# Editing an antibody Fv against a MarR-type protein

The starting design was an antibody Fv modelled across helices and strands of an HTH marR-type domain-containing protein from Actinomycetes.

Target: MWRMDGVRLLRLGKRLTELGRDVVADPSSGTLTPGEIAVIADVFKHPGSSVQDIRARTGFVQSHVSTSVQRLRERGLLRATPDPADGRRTLLELTDRARRAVRERATRPAEQAVSAALPDPAQARRVVELLDELAEHLLP

Starting design: VH: EVQLVQSGAEVKKPGESLRISCKGSGYRFILYFISWVRQMPGKGLEWMGRIYPFDSLINYSPSFQGHVTLSADKSISTAYLQWSSLKASDTAIYYCARQDQDEGFALDSWGQGTLVTVSS VL: DIQMTQSPSSLSASVGDRVTITCRASQSIGDDLNWYQQKPGKAPKLLIYAATKLQSGVPSRFSGRLSGTDFTLTISSLQPEDFATYYCQQVYGYLSTFGQGTKVEIK

Predicted complex (target, then binder):
Amino acid sequence: MWRMDGVRLLRLGKRLTELGRDVVADPSSGTLTPGEIAVIADVFKHPGSSVQDIRARTGFVQSHVSTSVQRLRERGLLRATPDPADGRRTLLELTDRARRAVRERATRPAEQAVSAALPDPAQARRVVELLDELAEHLLP
Amino acid sequence: EVQLVQSGAEVKKPGESLRISCKGSGYRFILYFISWVRQMPGKGLEWMGRIYPFDSLINYSPSFQGHVTLSADKSISTAYLQWSSLKASDTAIYYCARQDQDEGFALDSWGQGTLVTVSS
Amino acid sequence: DIQMTQSPSSLSASVGDRVTITCRASQSIGDDLNWYQQKPGKAPKLLIYAATKLQSGVPSRFSGRLSGTDFTLTISSLQPEDFATYYCQQVYGYLSTFGQGTKVEIK
């Protein structure tokens, strides 16, 4: 039986990161930029945000946020509405397409990727169970 | 109820300008795209483009970019499709349709259509 | 650009028949596909949105299905009022395209 040491822990961590990237990868869609992903994630948590609100929370400069918002609107992932309190101010929210995509990605099961990476694919469920146990201890 | 009422049929000569209208009622006009769809005699449906009346965000089909102009007057809940110089090949029925942003981006309400006849 | 290949271009069927119409997308579009019915001299009418969801007021004999880039509209038991032309529409981005249409005629 192998004993866990620091080098093996680092190697395991790297391997887990690779598997996670495979699970969340979106190979079939046009690529969203990091700024666009950040805007989607921010507006998912804070519906009805202005560009200024998004900039303040994400840390991107205003021109970058505005460009990302425009591209996301063109793709049908954000919509603009007038602020009820100030009709000149634009508020942003995710479209149903975007909300569904966020939920699907967030709930995508890891078992298929784990199964593909194992010498014995039948062990995938057991390995995912062990990862769930580790996550209970190591994640906040 | 949601309604889109289009302006009446037009008979024009090549080279003339034209603007046809689509007036929406029964919903908050500025919060939905208005798409325009062409149907040439005996042919299928062709998506021409759309406009978001709140801030005039416009997308054109590449086939129609530069050939037509979309606009809207949100104060009277009206969208417009305009040609600066009509061609005989512009003879068609033109529909406006409201495009939902949440339920499949569907064209869920359609105008009755405007027949445009361009002949010399 | 995303091409939508709709087949057949026309078909003849009898009342009570099961009818299937297919659209194929040139790339993955998820469920971003809608189906419309158009009768002669009338505006199109939305039948199915998001590939599979039935629009309010549309009879349950209409159904939509997707597999990869293949989309089907099925009429389980054709009725006299279903003789019309049917169109699919992709809505995967800001540029939309319609299929060529399928005319369903009485045999």

Binder residues are marked HC (heavy chain) or LC (light chain) and numbered sequentially along each chain; unmarked residues belong to the target. All structures and effects on binding were computed, not measured.

HC Leu31, HC Tyr52 and HC Phe54 lay against the strand from Ala80 to Pro82. Nearby, salt bridges joined HC Asp55 to Arg73, HC Asp102 to Arg79 and Arg99, and LC Asp32 to Arg97. Each step edited the running best, initially this design.

## Step 1: HC Arg28Met/Phe105Ser

HC Arg28 grazed Pro82, while HC Phe105, in CDR-H3, rested on Gly76, Thr95 and Arg97. When methionine and serine replaced them, binding was predicted to weaken, and the starting design was kept.

The variant could not be placed reliably on the target. Losing the ring's nonpolar surface probably mattered more than the peripheral edit, although the two were not separated.

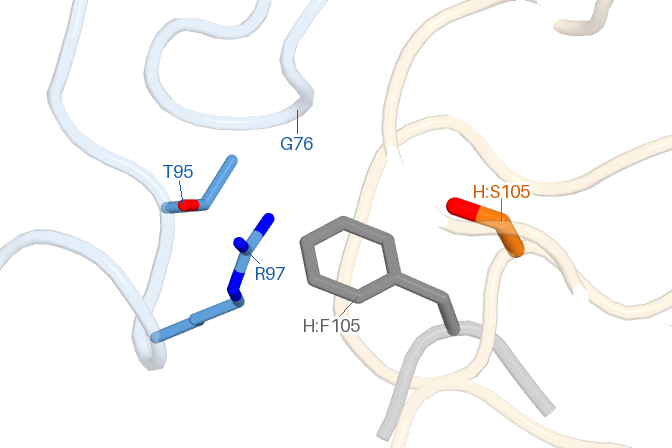
HC Phe105Ser beside Gly76, Thr95 and Arg97, with the old side chain gray, the new one orange and target residues blue. Dashes in these pictures mark polar contacts in a single prediction; the text counts only contacts that most of the models share.

## Step 2: HC Arg28Lys/Phe105Tyr

These edits retained the positive charge near Pro82 and added a hydroxyl to the ring lying on Gly76, Thr95 and Arg97. Against the running best, the computed effect on binding was negative, and both were dropped.

Again no dependable pose emerged. The site may have lacked room or a hydrogen-bond partner for the hydroxyl.

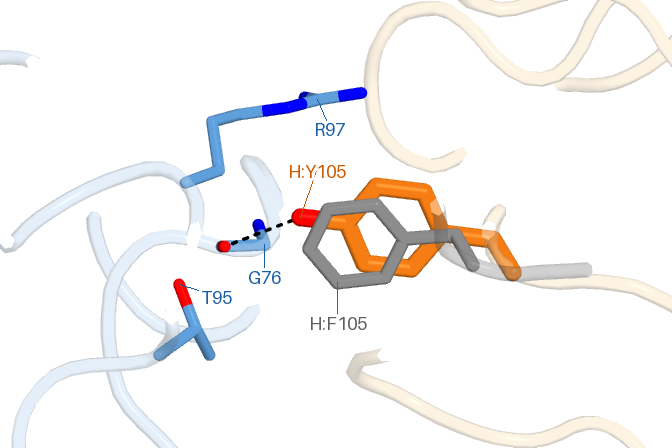
HC Phe105Tyr beside Gly76, Thr95 and Arg97.

## Step 3: HC Phe105Leu and LC Ala50Glu/Lys53Gln

Leucine replaced the same ring, alongside edits at two CDR-L2 positions that had no stable target contact. The variant was predicted to be a better binder and became the running best.

HC Leu105 packed against Gly76, LC Glu50 formed a salt bridge with Arg100, and LC Gln53 remained unengaged. Elsewhere, HC Asn59 gained a hydrogen bond to Glu74, while LC Val91 lost its backbone bond to Arg97. The new charge pair plausibly helped, with leucine preserving nonpolar contact in less space, but neither was tested alone.

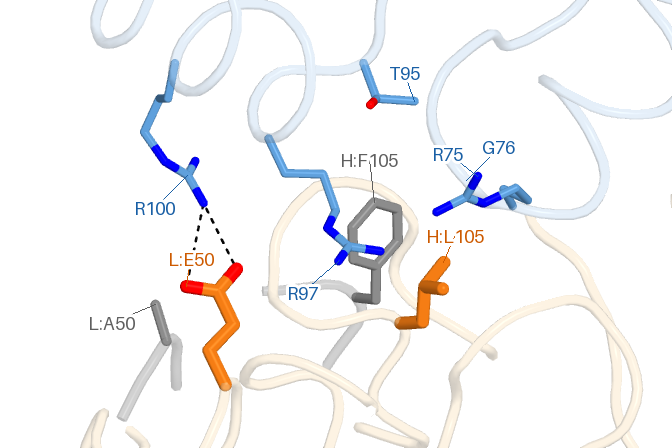
HC Phe105Leu and LC Ala50Glu with Gly76, Thr95, Arg97 and Arg100.

## Step 4: HC Leu57Ile/Leu105Ala

HC Leu57, in CDR-H2, leaned on Arg73, and HC Leu105 on Gly76. With isoleucine and alanine substituted, modelled engagement of the target waned sharply, and the edits were discarded.

The complex was too uncertain to assign contacts. Alanine, like serine earlier, was probably too short to cover Gly76, and isoleucine's branching near the backbone may have fitted poorly beside Arg73.

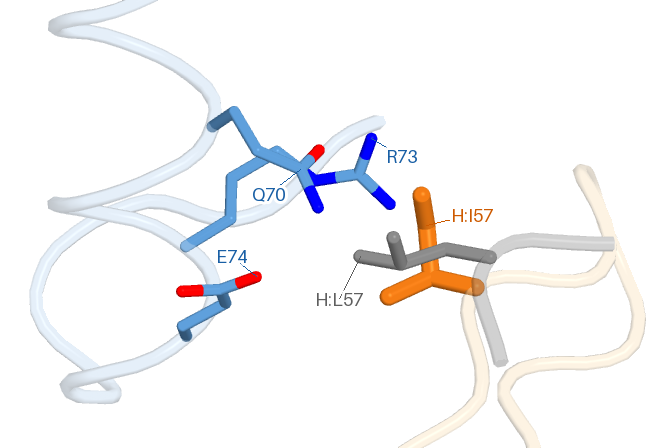
HC Leu57Ile near Gln70, Arg73 and Glu74.

## Step 5: HC Leu57Tyr and LC Ser28Asn

HC Leu57 contacted Arg73, and LC Ser28, in CDR-L1, hydrogen-bonded to the backbone of the target's Ser28. With tyrosine and asparagine in place, predicted binding fell, leaving the running best unchanged.

HC Tyr57 still touched Arg73 and bonded to the Gln70 backbone, but LC Asn28 only brushed Pro27 and Ser28. The bond from HC Asn59 to Glu74 disappeared, although LC Tyr94 gained a backbone bond there. The losses apparently outweighed the new hydrogen bonds.

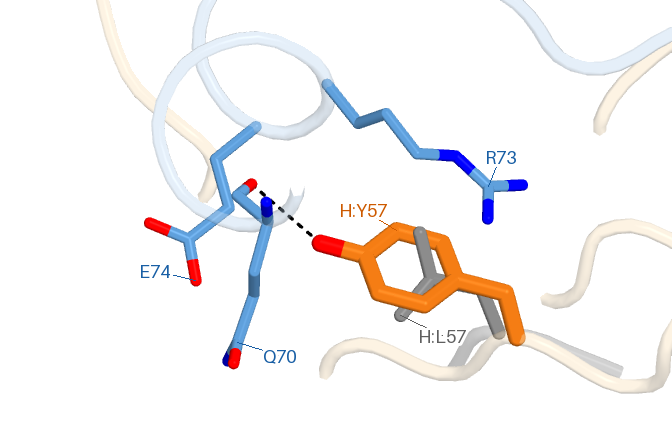
HC Leu57Tyr near Gln70, Arg73 and Glu74.

## Step 6: HC Arg28Asn/Phe54Leu

HC Arg28 skimmed Pro82, and HC Phe54, in CDR-H2, covered Ala80, Thr81, Pro82 and Thr90. When asparagine and leucine were introduced, binding was predicted to improve, and both were carried forward.

HC Asn28 made no lasting contact, while HC Leu54 covered the same residues as the ring had. HC Leu57 now reached Gln70, and HC Gln101 met Gly76 and bonded to the Arg73 backbone. A smaller hydrophobic side chain may have let the neighbouring loops settle closer.

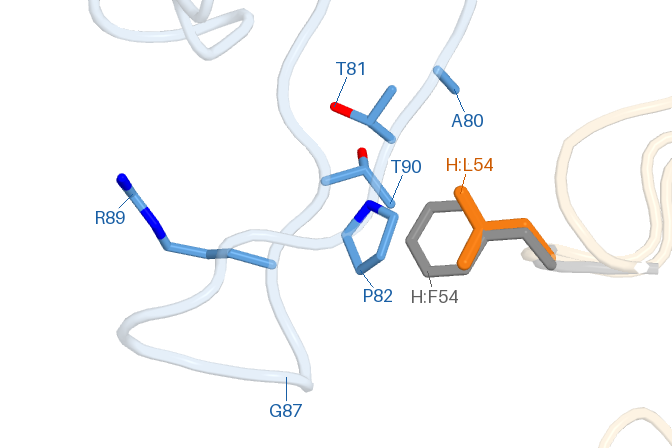
HC Phe54Leu with Ala80, Thr81, Pro82 and Thr90.

## Step 7: HC Tyr52Trp/Asn59Leu

In CDR-H2, HC Tyr52 lay on Ala80 and hydrogen-bonded to its backbone, while HC Asn59 bonded to Glu74. The computed effect of replacing both was strongly negative for binding, and the running best stood.

No trustworthy pose was obtained. Tryptophan is bulkier and lacks the hydroxyl, and leucine's side chain cannot hydrogen-bond, so both polar contacts were probably forfeited.

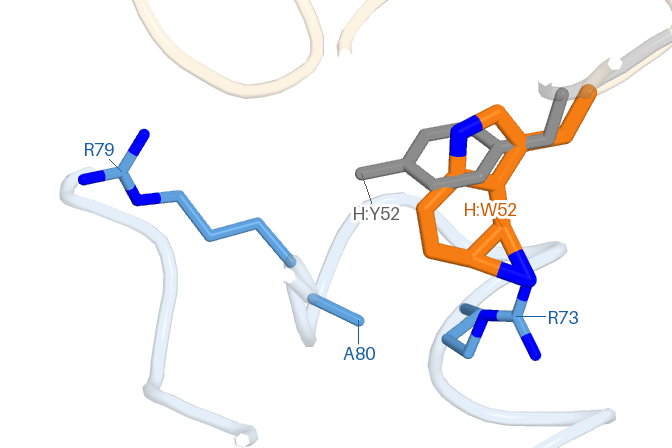
HC Tyr52Trp near Arg73, Arg79 and Ala80.

## Step 8: HC Leu31Ile/Asp55Ala

HC Leu31, in CDR-H1, sat against Thr81, and HC Asp55 paired with Arg73. The doubly edited variant was predicted to be a much worse binder and was set aside.

Its position on the target was unresolved. Removing the carboxylate that met Arg73 seemed the likelier cause, although altered packing at Thr81 could have contributed.

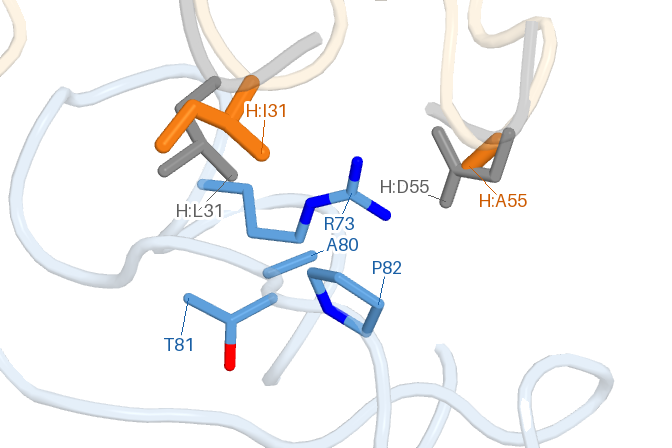
HC Leu31Ile/Asp55Ala laid onto the earlier design's pose, with Arg73, Ala80, Thr81 and Pro82.

## Step 9: HC Asp100Asn and LC Gln53Lys

Neither HC Asp100, in CDR-H3, nor LC Gln53 touched the target consistently. With the first neutralised and the second returned to lysine, modelled engagement intensified greatly, giving a new running best.

HC Asn100 only grazed Arg79, and LC Lys53 sat near the like-charged Arg100, so their own contacts did not explain the gain. However, the HC Leu31 backbone and HC Gln101 now hydrogen-bonded to Arg79, the latter giving up bonds to the Arg73 and Leu78 backbones. The HC Asp102 backbone also bonded to Arg100. Removing a charge may have reorganised CDR-H3, although that edit was not isolated.

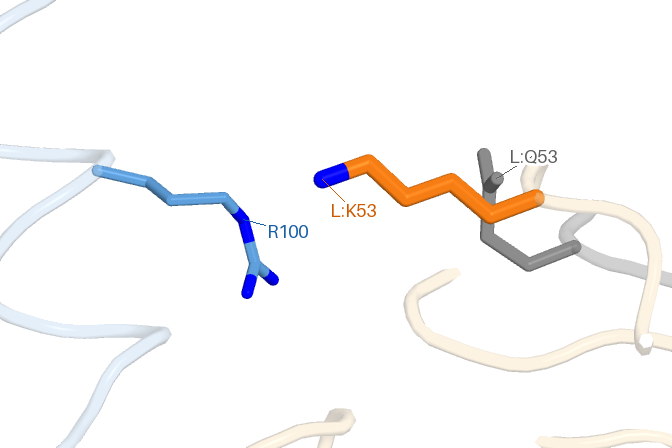
LC Gln53Lys beside Arg100.

## Step 10: HC Arg50His/Tyr52Glu

HC Arg50 and HC Tyr52 hydrogen-bonded to the backbones of Glu74 and Ala80, respectively. With histidine and glutamate in place, predicted binding fell steeply, and neither was retained.

HC His50 lost steady contact, while HC Glu52 formed a salt bridge with Arg73. The hydrogen bonds gained in step 9 also vanished. An extra charge pair apparently could not replace the bonds to the target's backbone.

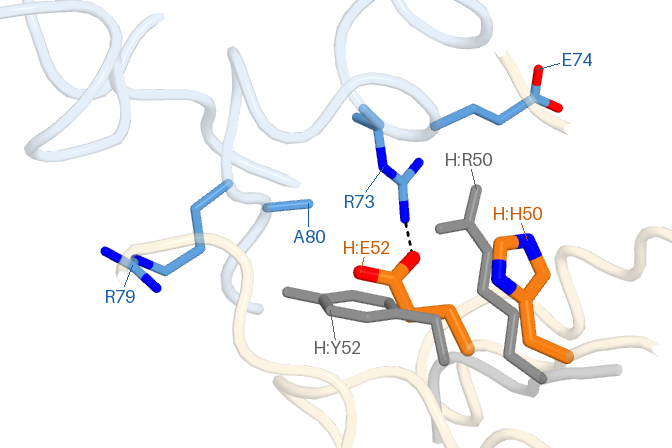
HC Arg50His/Tyr52Glu with Arg73, Glu74, Arg79 and Ala80.

## Step 11: HC Gln101Tyr/Asp102Ser and LC Lys53Asn

HC Gln101 touched Gly76 and Thr95 and bonded to Arg79. HC Asp102 paired with Arg79 and hydrogen-bonded to Asp96 and Arg100, and LC Lys53 lay near Arg100. When all three were replaced, binding was predicted to weaken greatly, and the variant was dropped.

HC Tyr101 lay against Arg79 and Thr95, HC Ser102 scarcely reached Asp96, and LC Asn53 had no stable contact. Losing the polar network around Arg79 probably outweighed any relief of repulsion at Arg100.

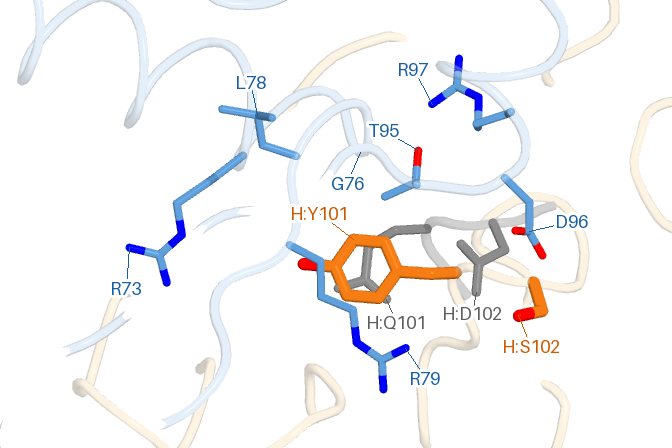
HC Gln101Tyr/Asp102Ser with Gly76, Arg79, Thr95 and Asp96.

## Step 12: HC Asp102Phe/Leu105Tyr

Aromatic residues replaced HC Asp102, the salt-bridge partner of Arg79, and HC Leu105, which by now touched Arg75 and Gly76. The computed outcome was strongly negative for binding, so the running best remained.

The variant had no well-defined placement. Phenylalanine could not supply the salt bridge, and two rings may have crowded CDR-H3.

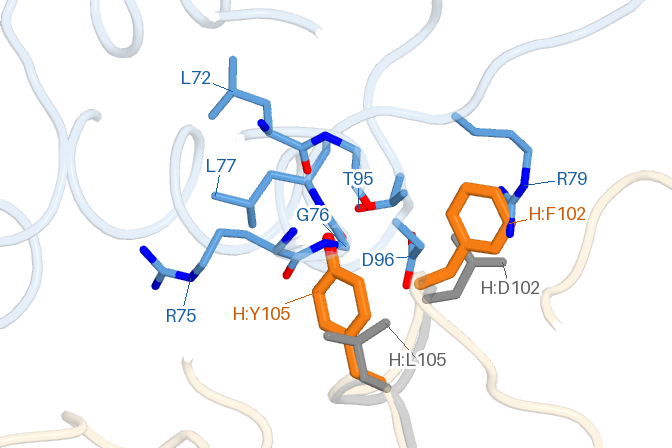
HC Asp102Phe/Leu105Tyr laid onto the earlier design's pose, with Arg75, Gly76, Arg79 and Asp96.

## Step 13: HC Leu57Glu/Gln101Ile and LC Asp32Tyr

HC Leu57 rested on Gln70 and Arg73, HC Gln101 bonded to Arg79, and LC Asp32 paired with Arg97. The triple variant was predicted to be a far poorer binder and was not kept.

No reliable contacts could be read. Each edit removed the chemistry behind an existing interaction, so any of them could have been responsible.

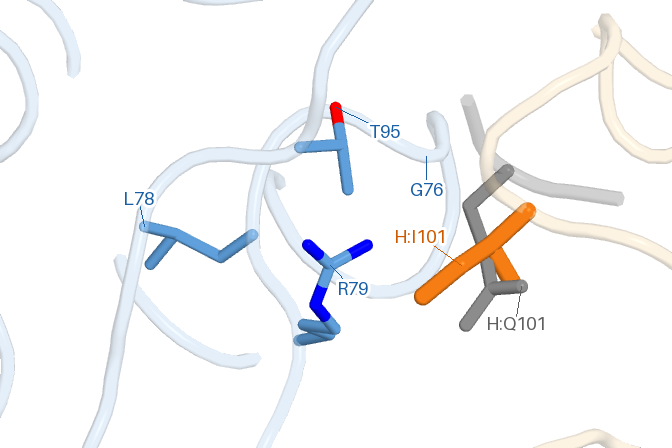
HC Gln101Ile with Gly76, Leu78, Arg79 and Thr95.

## Step 14: HC Asp102Glu and LC Glu50Ala

HC Asp102 engaged Arg79, Asp96 and Arg100, while LC Glu50 bridged Arg97 and Arg100. With the first lengthened and the second returned to alanine, modelled engagement waned markedly, and both edits were rejected.

HC Glu102 kept the Arg79 salt bridge and the Asp96 bond but lost the backbone bond to Arg100, and HC Leu31 lost its bond to Arg79. LC Ala50 made no persistent contact. The missing light-chain salt bridges probably mattered, consistent with step 3, though the longer acid may also have shifted the interface.

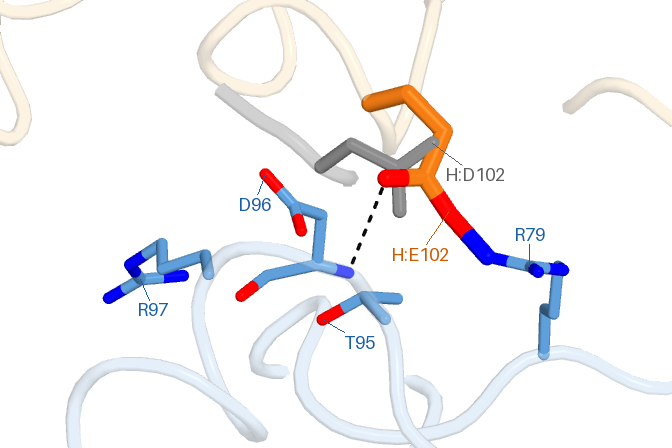
HC Asp102Glu with Arg79, Thr95, Asp96 and Arg97.

## HC Arg28Asn/Phe54Leu/Asp100Asn/Phe105Leu and LC Ala50Glu

The best design overall came from step 9 and carried these five net edits, LC Lys53 having been restored. Its interface was confidently modelled, and it was predicted to bind far better than the start.

Final design: VH: EVQLVQSGAEVKKPGESLRISCKGSGYNFILYFISWVRQMPGKGLEWMGRIYPLDSLINYSPSFQGHVTLSADKSISTAYLQWSSLKASDTAIYYCARQNQDEGLALDSWGQGTLVTVSS VL: DIQMTQSPSSLSASVGDRVTITCRASQSIGDDLNWYQQKPGKAPKLLIYEATKLQSGVPSRFSGRLSGTDFTLTISSLQPEDFATYYCQQVYGYLSTFGQGTKVEIK

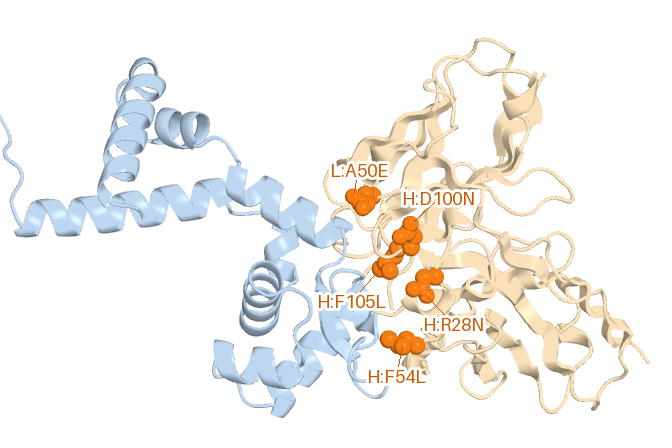
The final complex, with the target pale blue, the binder pale orange and side chains differing from the start as orange spheres.

## What the predictions favoured

The predictions favoured acids placed against the target's arginines: HC Asp55 at Arg73, HC Asp102 at Arg79, LC Asp31 and LC Asp32 at Arg97, and LC Glu50 at Arg97 and Arg100. Placement seemed to matter more than net charge, since the best design carried neutral HC Asn100 and positive LC Lys53.

They also favoured hydrogen-bond partners, with HC Arg50 and HC Asn59 at Glu74, HC Tyr52 at the Ala80 backbone and HC Gln101 at Arg79. Leucine suited the packing sites, with HC Leu31 and HC Leu54 on the strand, HC Leu57 on the Arg73 helix and HC Leu105 over Gly76.

They argued against removing paired acids, replacing those hydrogen-bond partners, putting isoleucine, tyrosine or glutamate at HC 57, or putting a very small residue or tyrosine at HC 105. Because every step combined edits, these single-position preferences remained inferences.